Client: A lone tryptophan marks the site I am looking at, on a bacterial peptidase S24/S26A/S26B/S26C domain-containing protein.

The target sequence is: MDMTLSDSQARGQRVKILRALANLDRKNVEERYHINFNTLKGWELARHGGLTENGAKKILMMCECEGIQCTLDWILYGIGMGPFFEKNLKPPLSTTHYDATEKKILRELMFFEENNKNTLSMKITDHDMAPFYQKNDYVAGIQCQNHEIDKLLNSPCIIKLNSKKTLILRILKKEKEEDDYYLLGYAPHCKKQHIHFSKIECISGVIWHRLPFEER

The starting 68-residue minibinder is: QYFSFIRSSLRSFFSPQDRLKQEAMEVLARLERNPSEEDFERLISLLEQEGVDEEAEFARRFLKAWKE

Consultant: Every structure and binding effect here comes from computation, not measurement. Each candidate is built on the best design so far, the template. The starting design has no reliably predicted pose.

Client: Take the binder's Y to W at position 2, F to M at position 5 and R to S at position 11. Stronger or weaker?

Consultant: Weaker, by prediction. Position 2 is in the opening loop and the others are in the first helix. Neither design docks convincingly, so contacts cannot explain the loss. The template stays.

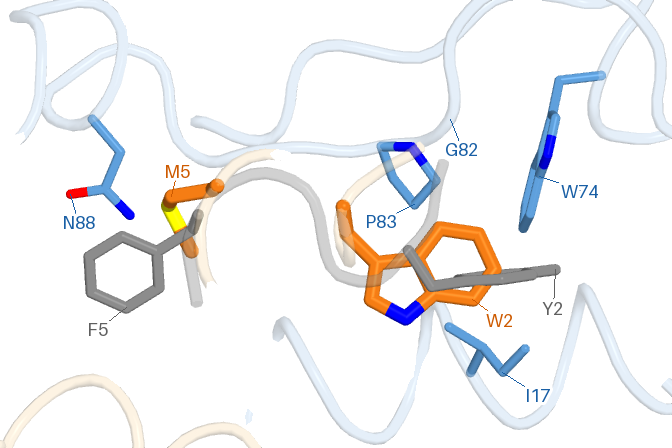
Y to W at position 2 and F to M at position 5, old binder overlaid on the new pose, with old side chains gray, new ones orange and target residues, including I17 and W74, blue. Dashes in these pictures mark polar contacts in a single prediction; a bond that most other predictions lack is treated as absent in the text.

Client: How does Q to S at position 1 compare with the template?

Consultant: It is predicted to bind about equally. The serine at the binder's tip only grazes target G80 and G82, and it is not kept.

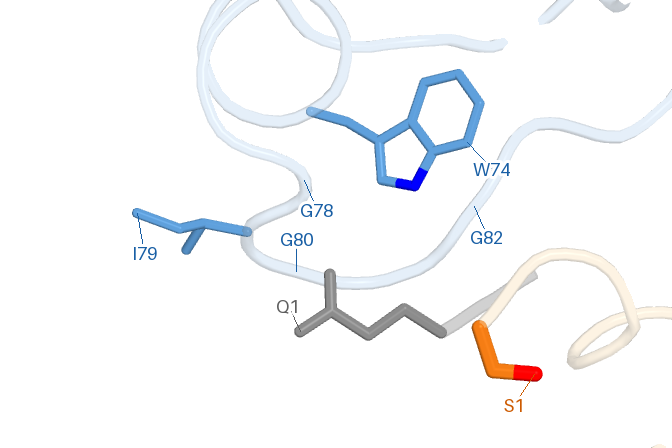
Q to S at position 1, with target W74, G80 and G82.

Client: Would Q to R at position 1, F to L at position 5 and R to F at position 61 be a step backward?

Consultant: Yes, predicted binding worsens. The fourth helix trades a charge for a ring at 61, but without a dependable pose the cause is unclear. All three are dropped.

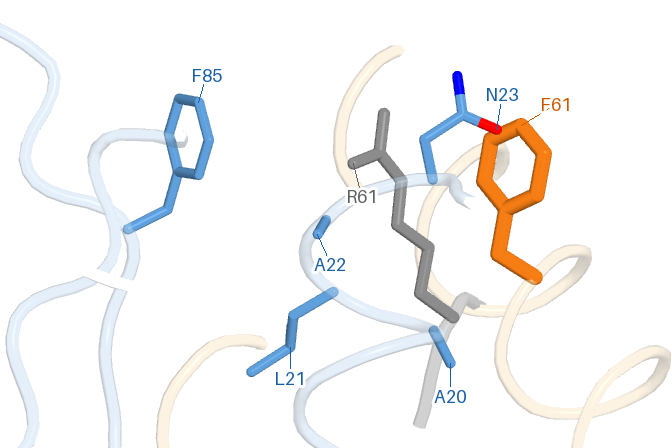
R to F at position 61, with target A20, L21, N23 and F85.

Client: Does F to W at position 58 make a stronger binder?

Consultant: No, it is expected to bind about as well. In the fourth helix, the tryptophan rests against target L21 and F85 and hydrogen-bonds to the P83 backbone. Those contacts bring no clear gain, so F58 stays.

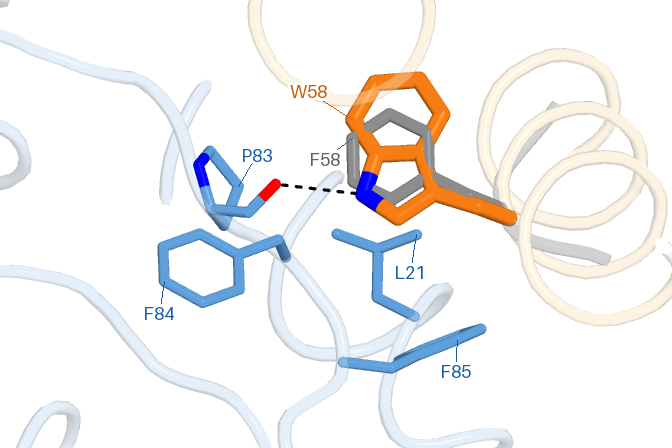
F to W at position 58, old binder overlaid on the new pose, with target L21, P83 and F85.

Client: F to L at position 62: stronger or weaker?

Consultant: Far stronger in the prediction. The binder now has a well-defined pose, with this fourth-helix leucine against target I17 and L21. A smaller, branched hydrophobic side chain probably fits that aliphatic patch better than a rigid ring. This becomes the template.

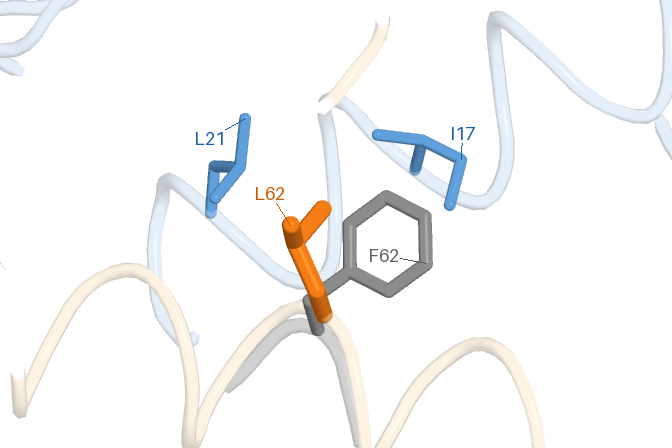
F to L at position 62, old binder overlaid on the new pose, with target I17 and L21.

Client: How does the binder fare with S to V at position 12 and A to E at position 65?

Consultant: Its computed binding is far weaker, and the pose becomes uncertain. In the template, S12 has no steady partner, while A65 sits on target I17 and makes a backbone hydrogen bond to K16. Glutamate may be too large and polar there, though valine could share the blame. Neither is kept.

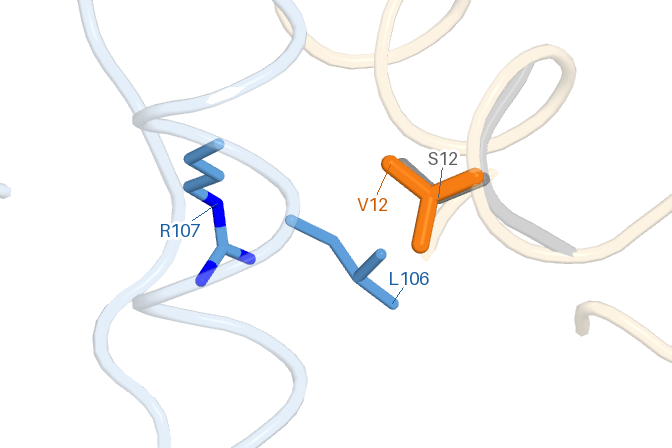
S to V at position 12, overlaid on the template's pose, with target L106 and R107.

Client: Would S to R at position 4 with R to V at position 61 set us back?

Consultant: Yes, predicted binding falls sharply, with no trustworthy pose. The template's S4 lies against target F84, while R61 spans target A20, L21, N23 and F85 and hydrogen-bonds to the L21 backbone. Valine lacks that reach, and arginine may crowd position 4. The template stands.

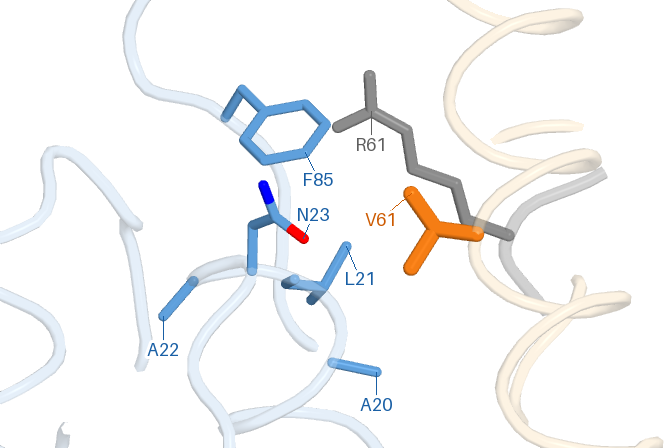
R to V at position 61, with target A20, L21, N23 and F85.

Client: Is the candidate with F to Y at position 5 and A to I at position 65 stronger?

Consultant: No, it is modelled as far weaker and is discarded. The template's F5 nestles against target F84 and F85, and A65 against I17, whereas this candidate cannot be placed reliably. Either an added hydroxyl among the rings or extra bulk at 65 could be responsible.

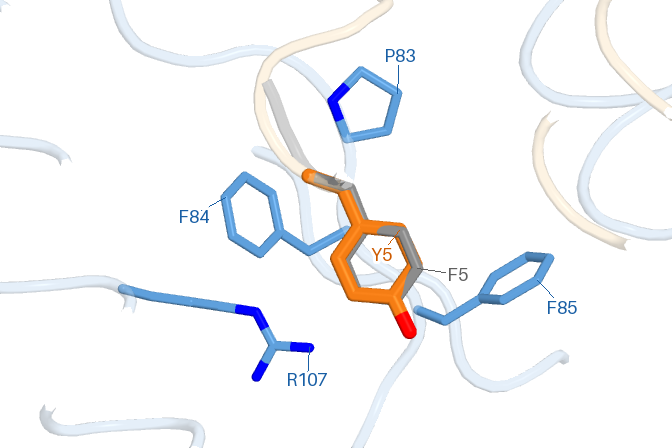
F to Y at position 5, overlaid on the template's pose, with target F84, F85 and R107.

Client: Which word fits F to Y at position 13 with E to R at position 48, stronger or weaker?

Consultant: Stronger, as predicted, and both enter the template. In the first helix, F13 leans on target Y98, whereas Y13 only brushes Y98 and K103. Position 48, in the third helix, has no lasting contact either way. The pose shifts, but the contacts do not explain the gain.

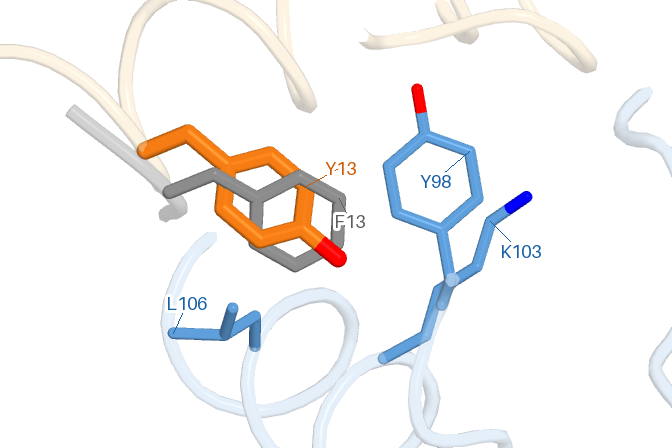
F to Y at position 13, with target Y98, K103 and L106.

Client: Describe binding with Q to V at position 1, Y to W at position 2 and S to G at position 12.

Consultant: It is predicted to be far weaker, so the template stays. V1 settles on target W74, but W2 loses that residue and keeps only I17, while G12 grazes L106. As the pose moves, binder F5 loses target F85 and binder S8 loses F84. Those losses probably outweigh the new contacts.

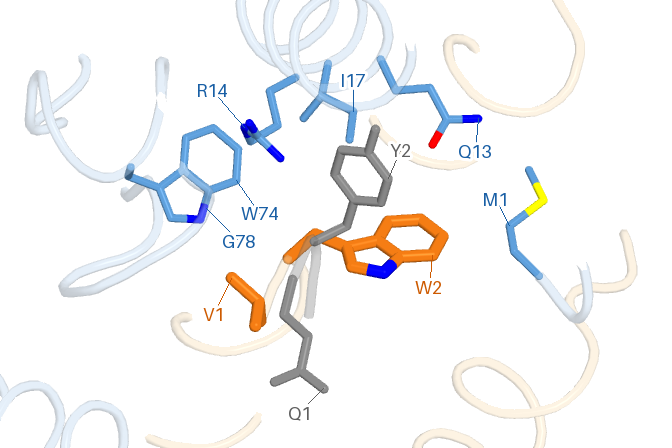
Q to V at position 1 and Y to W at position 2, with target M1, I17 and W74.

Client: Would F to W at position 5 with E to K at position 50 be a step backward?

Consultant: Yes, computed binding worsens, and neither is kept. W5 still meets target F84 and F85, and position 50 in the third helix remains without a steady partner. The pose shifts and binder S8 comes off F84, perhaps because the larger ring displaces the first helix.

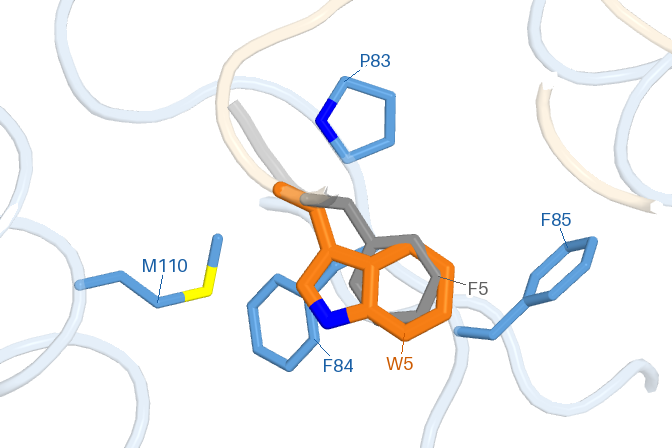
F to W at position 5, old binder overlaid on the new pose, with target F84, F85 and M110.

Client: Does F to W at position 5 with S to M at position 12 beat the template?

Consultant: No, it is predicted to be weaker and is set aside. W5 adds target M110, M12 reaches L106 and L109, and the shifted pose brings binder S15 onto target K160 and binder P16 onto L120 and C202. Yet binder S8 again loses F84. A wider interface need not be a better one.

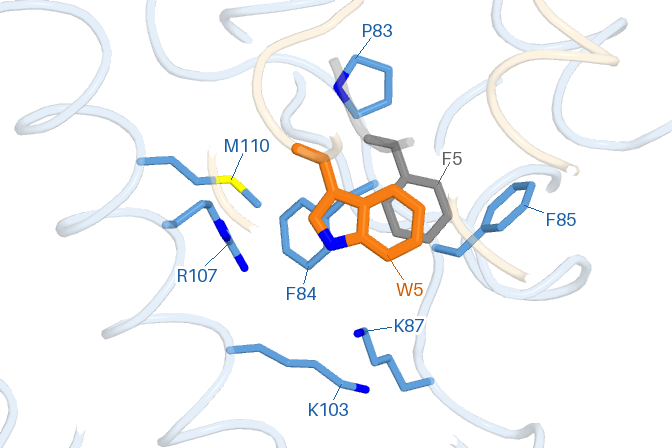
F to W at position 5, with target F84, F85, K87 and M110.

Client: Q to Y at position 1, Y to I at position 13 and R to Y at position 61: stronger or weaker?

Consultant: Far weaker by prediction, with no settled pose, so the template holds. Its Q1 and Y13 touch the target only lightly, making the loss of R61's packing and hydrogen bond the likeliest cause, though that is not isolated.

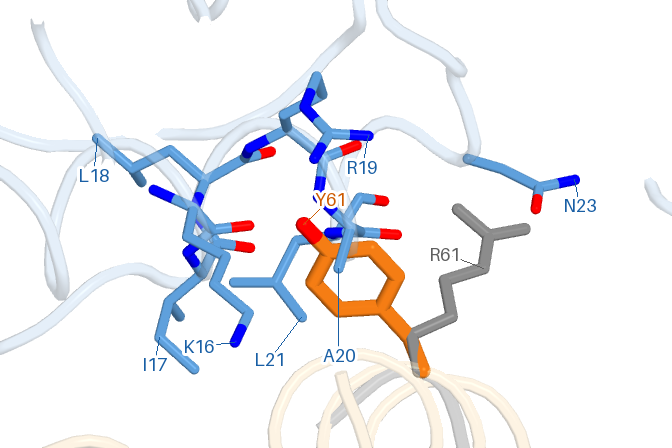
R to Y at position 61, overlaid on the template's pose, with target A20, L21 and N23.

Client: How do Y to A at position 13, E to M at position 55 and R to P at position 60 compare?

Consultant: Together they are expected to bind far more weakly, and are dropped. The template's Y13 skims target Y98 and K103, R60 skims N23, and E55 has no steady contact. The candidate has no clear pose, possibly because proline disrupts the fourth helix just before binder R61 and L62.

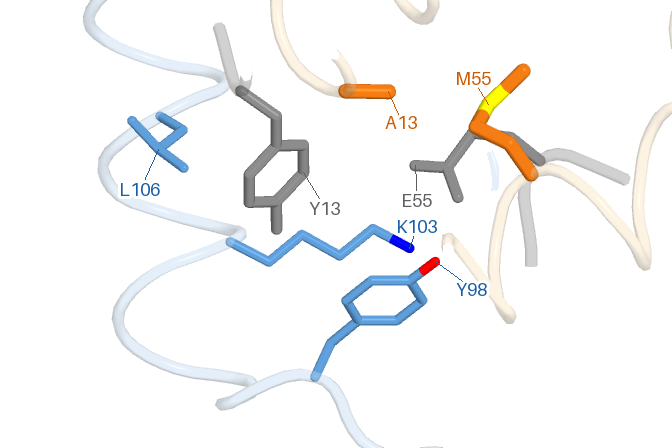
Y to A at position 13 and E to M at position 55, overlaid on the template's pose, with target Y98, K103 and L106.

Client: Would Y to M at position 2, S to L at position 8 and D to V at position 53 lose ground?

Consultant: Yes, a great deal in the prediction. M2 keeps target I17 but loses W74, L8 exchanges F84 for L106 and M110, and position 53 stays unengaged. In the shifted pose, binder Q1 gains hydrogen bonds and R11 a salt bridge to target E113, apparently too little to replace the aromatic contacts. Nothing carries forward.

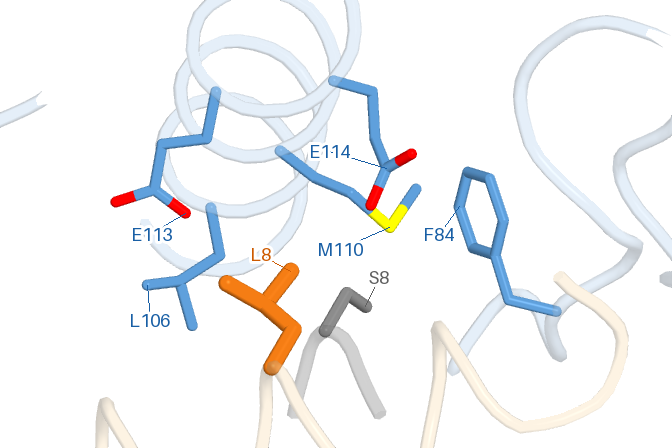
S to L at position 8, with target F84, L106 and M110.

Client: Is the binder stronger with S to M at position 8, S to M at position 12 and R to P at position 19?

Consultant: Yes, it is modelled as stronger and becomes the template. M8 keeps target F84 and adds M81, R107 and M110, while M12 gains K103 and L106. Flexible methionines plausibly fill space that serines leave open. Position 19, in the second helix, has no steady contact before or after. The pose shifts, adding hydrogen bonds from binder Q1 to target W74 and the G80 backbone, and from binder S4 to E114. No single substitution can take the credit.

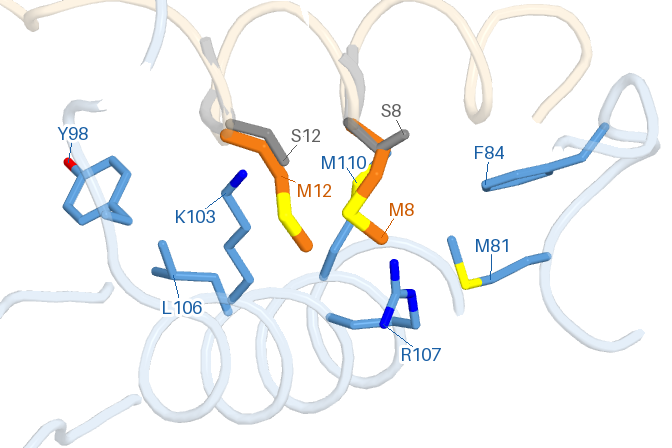
S to M at positions 8 and 12, old binder overlaid on the new pose, with target M81, F84, K103, L106 and M110.

Client: F to W at position 5, R to K at position 7 and S to A at position 15: stronger or weaker?

Consultant: Far weaker, as computed, so none is kept. W5 loses target K87, and binder S4 and M8 both leave F84. R7 lies along target M110 and forms a salt bridge with E114, whereas the shorter lysine merely brushes E114. Loop position 15 stays unengaged. Either of the first two substitutions could explain the drop.

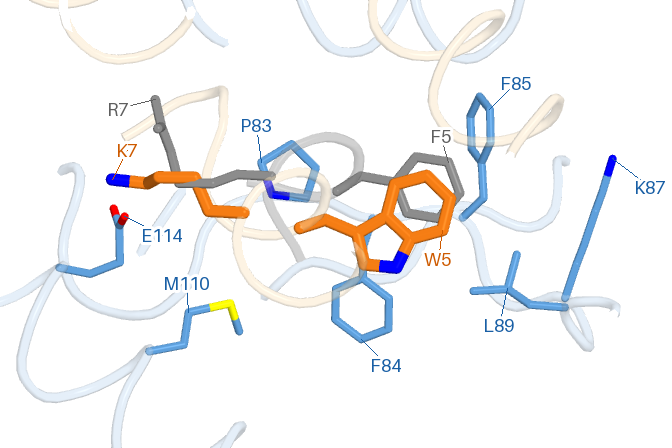
F to W at position 5 and R to K at position 7, with target F84, F85, K87, M110 and E114.

Client: Which design comes out best overall?

Consultant: The one carrying M8, M12, Y13, P19, R48 and L62. It is predicted to bind far better than the start, with a confidently modelled interface.

Its sequence is: QYFSFIRMSLRMYFSPQDPLKQEAMEVLARLERNPSEEDFERLISLLRQEGVDEEAEFARRLLKAWKE

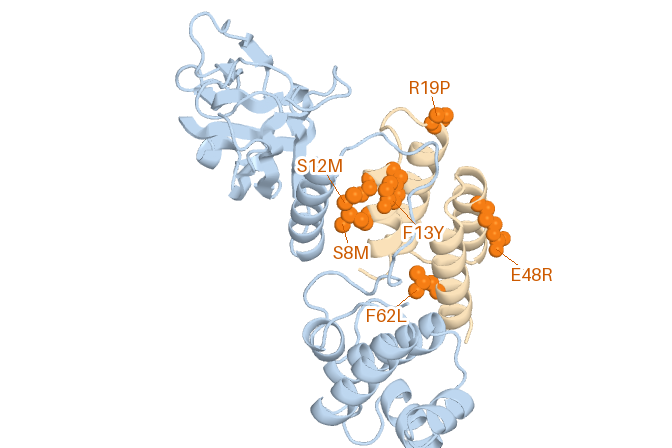
The whole final complex, target pale blue and binder pale orange, with side chains that differ from the start as orange spheres.

Client: What does this target want from a binder?

Consultant: The predictions favor covering target F84 and F85 from the binder's first and fourth helices, with small S4, phenylalanines at 5 and 58, and flexible M8. Target I17 and L21 suit leucine at 62, the only isolated gain, beside a small A65 and a long, hydrogen-bonding R61. Around that core, binder Q1 and Y2 engage target W74, binder R7 and R11 pair with E114 and E113, and binder M12 covers K103 and L106, though it also appears in a losing candidate.

They disfavor larger rings at 5, bulk at 65, replacing Y2 or R61, and proline at 60, although each warning comes from combined substitutions. Above all, they favor keeping the packing on target F84 over adding contacts elsewhere.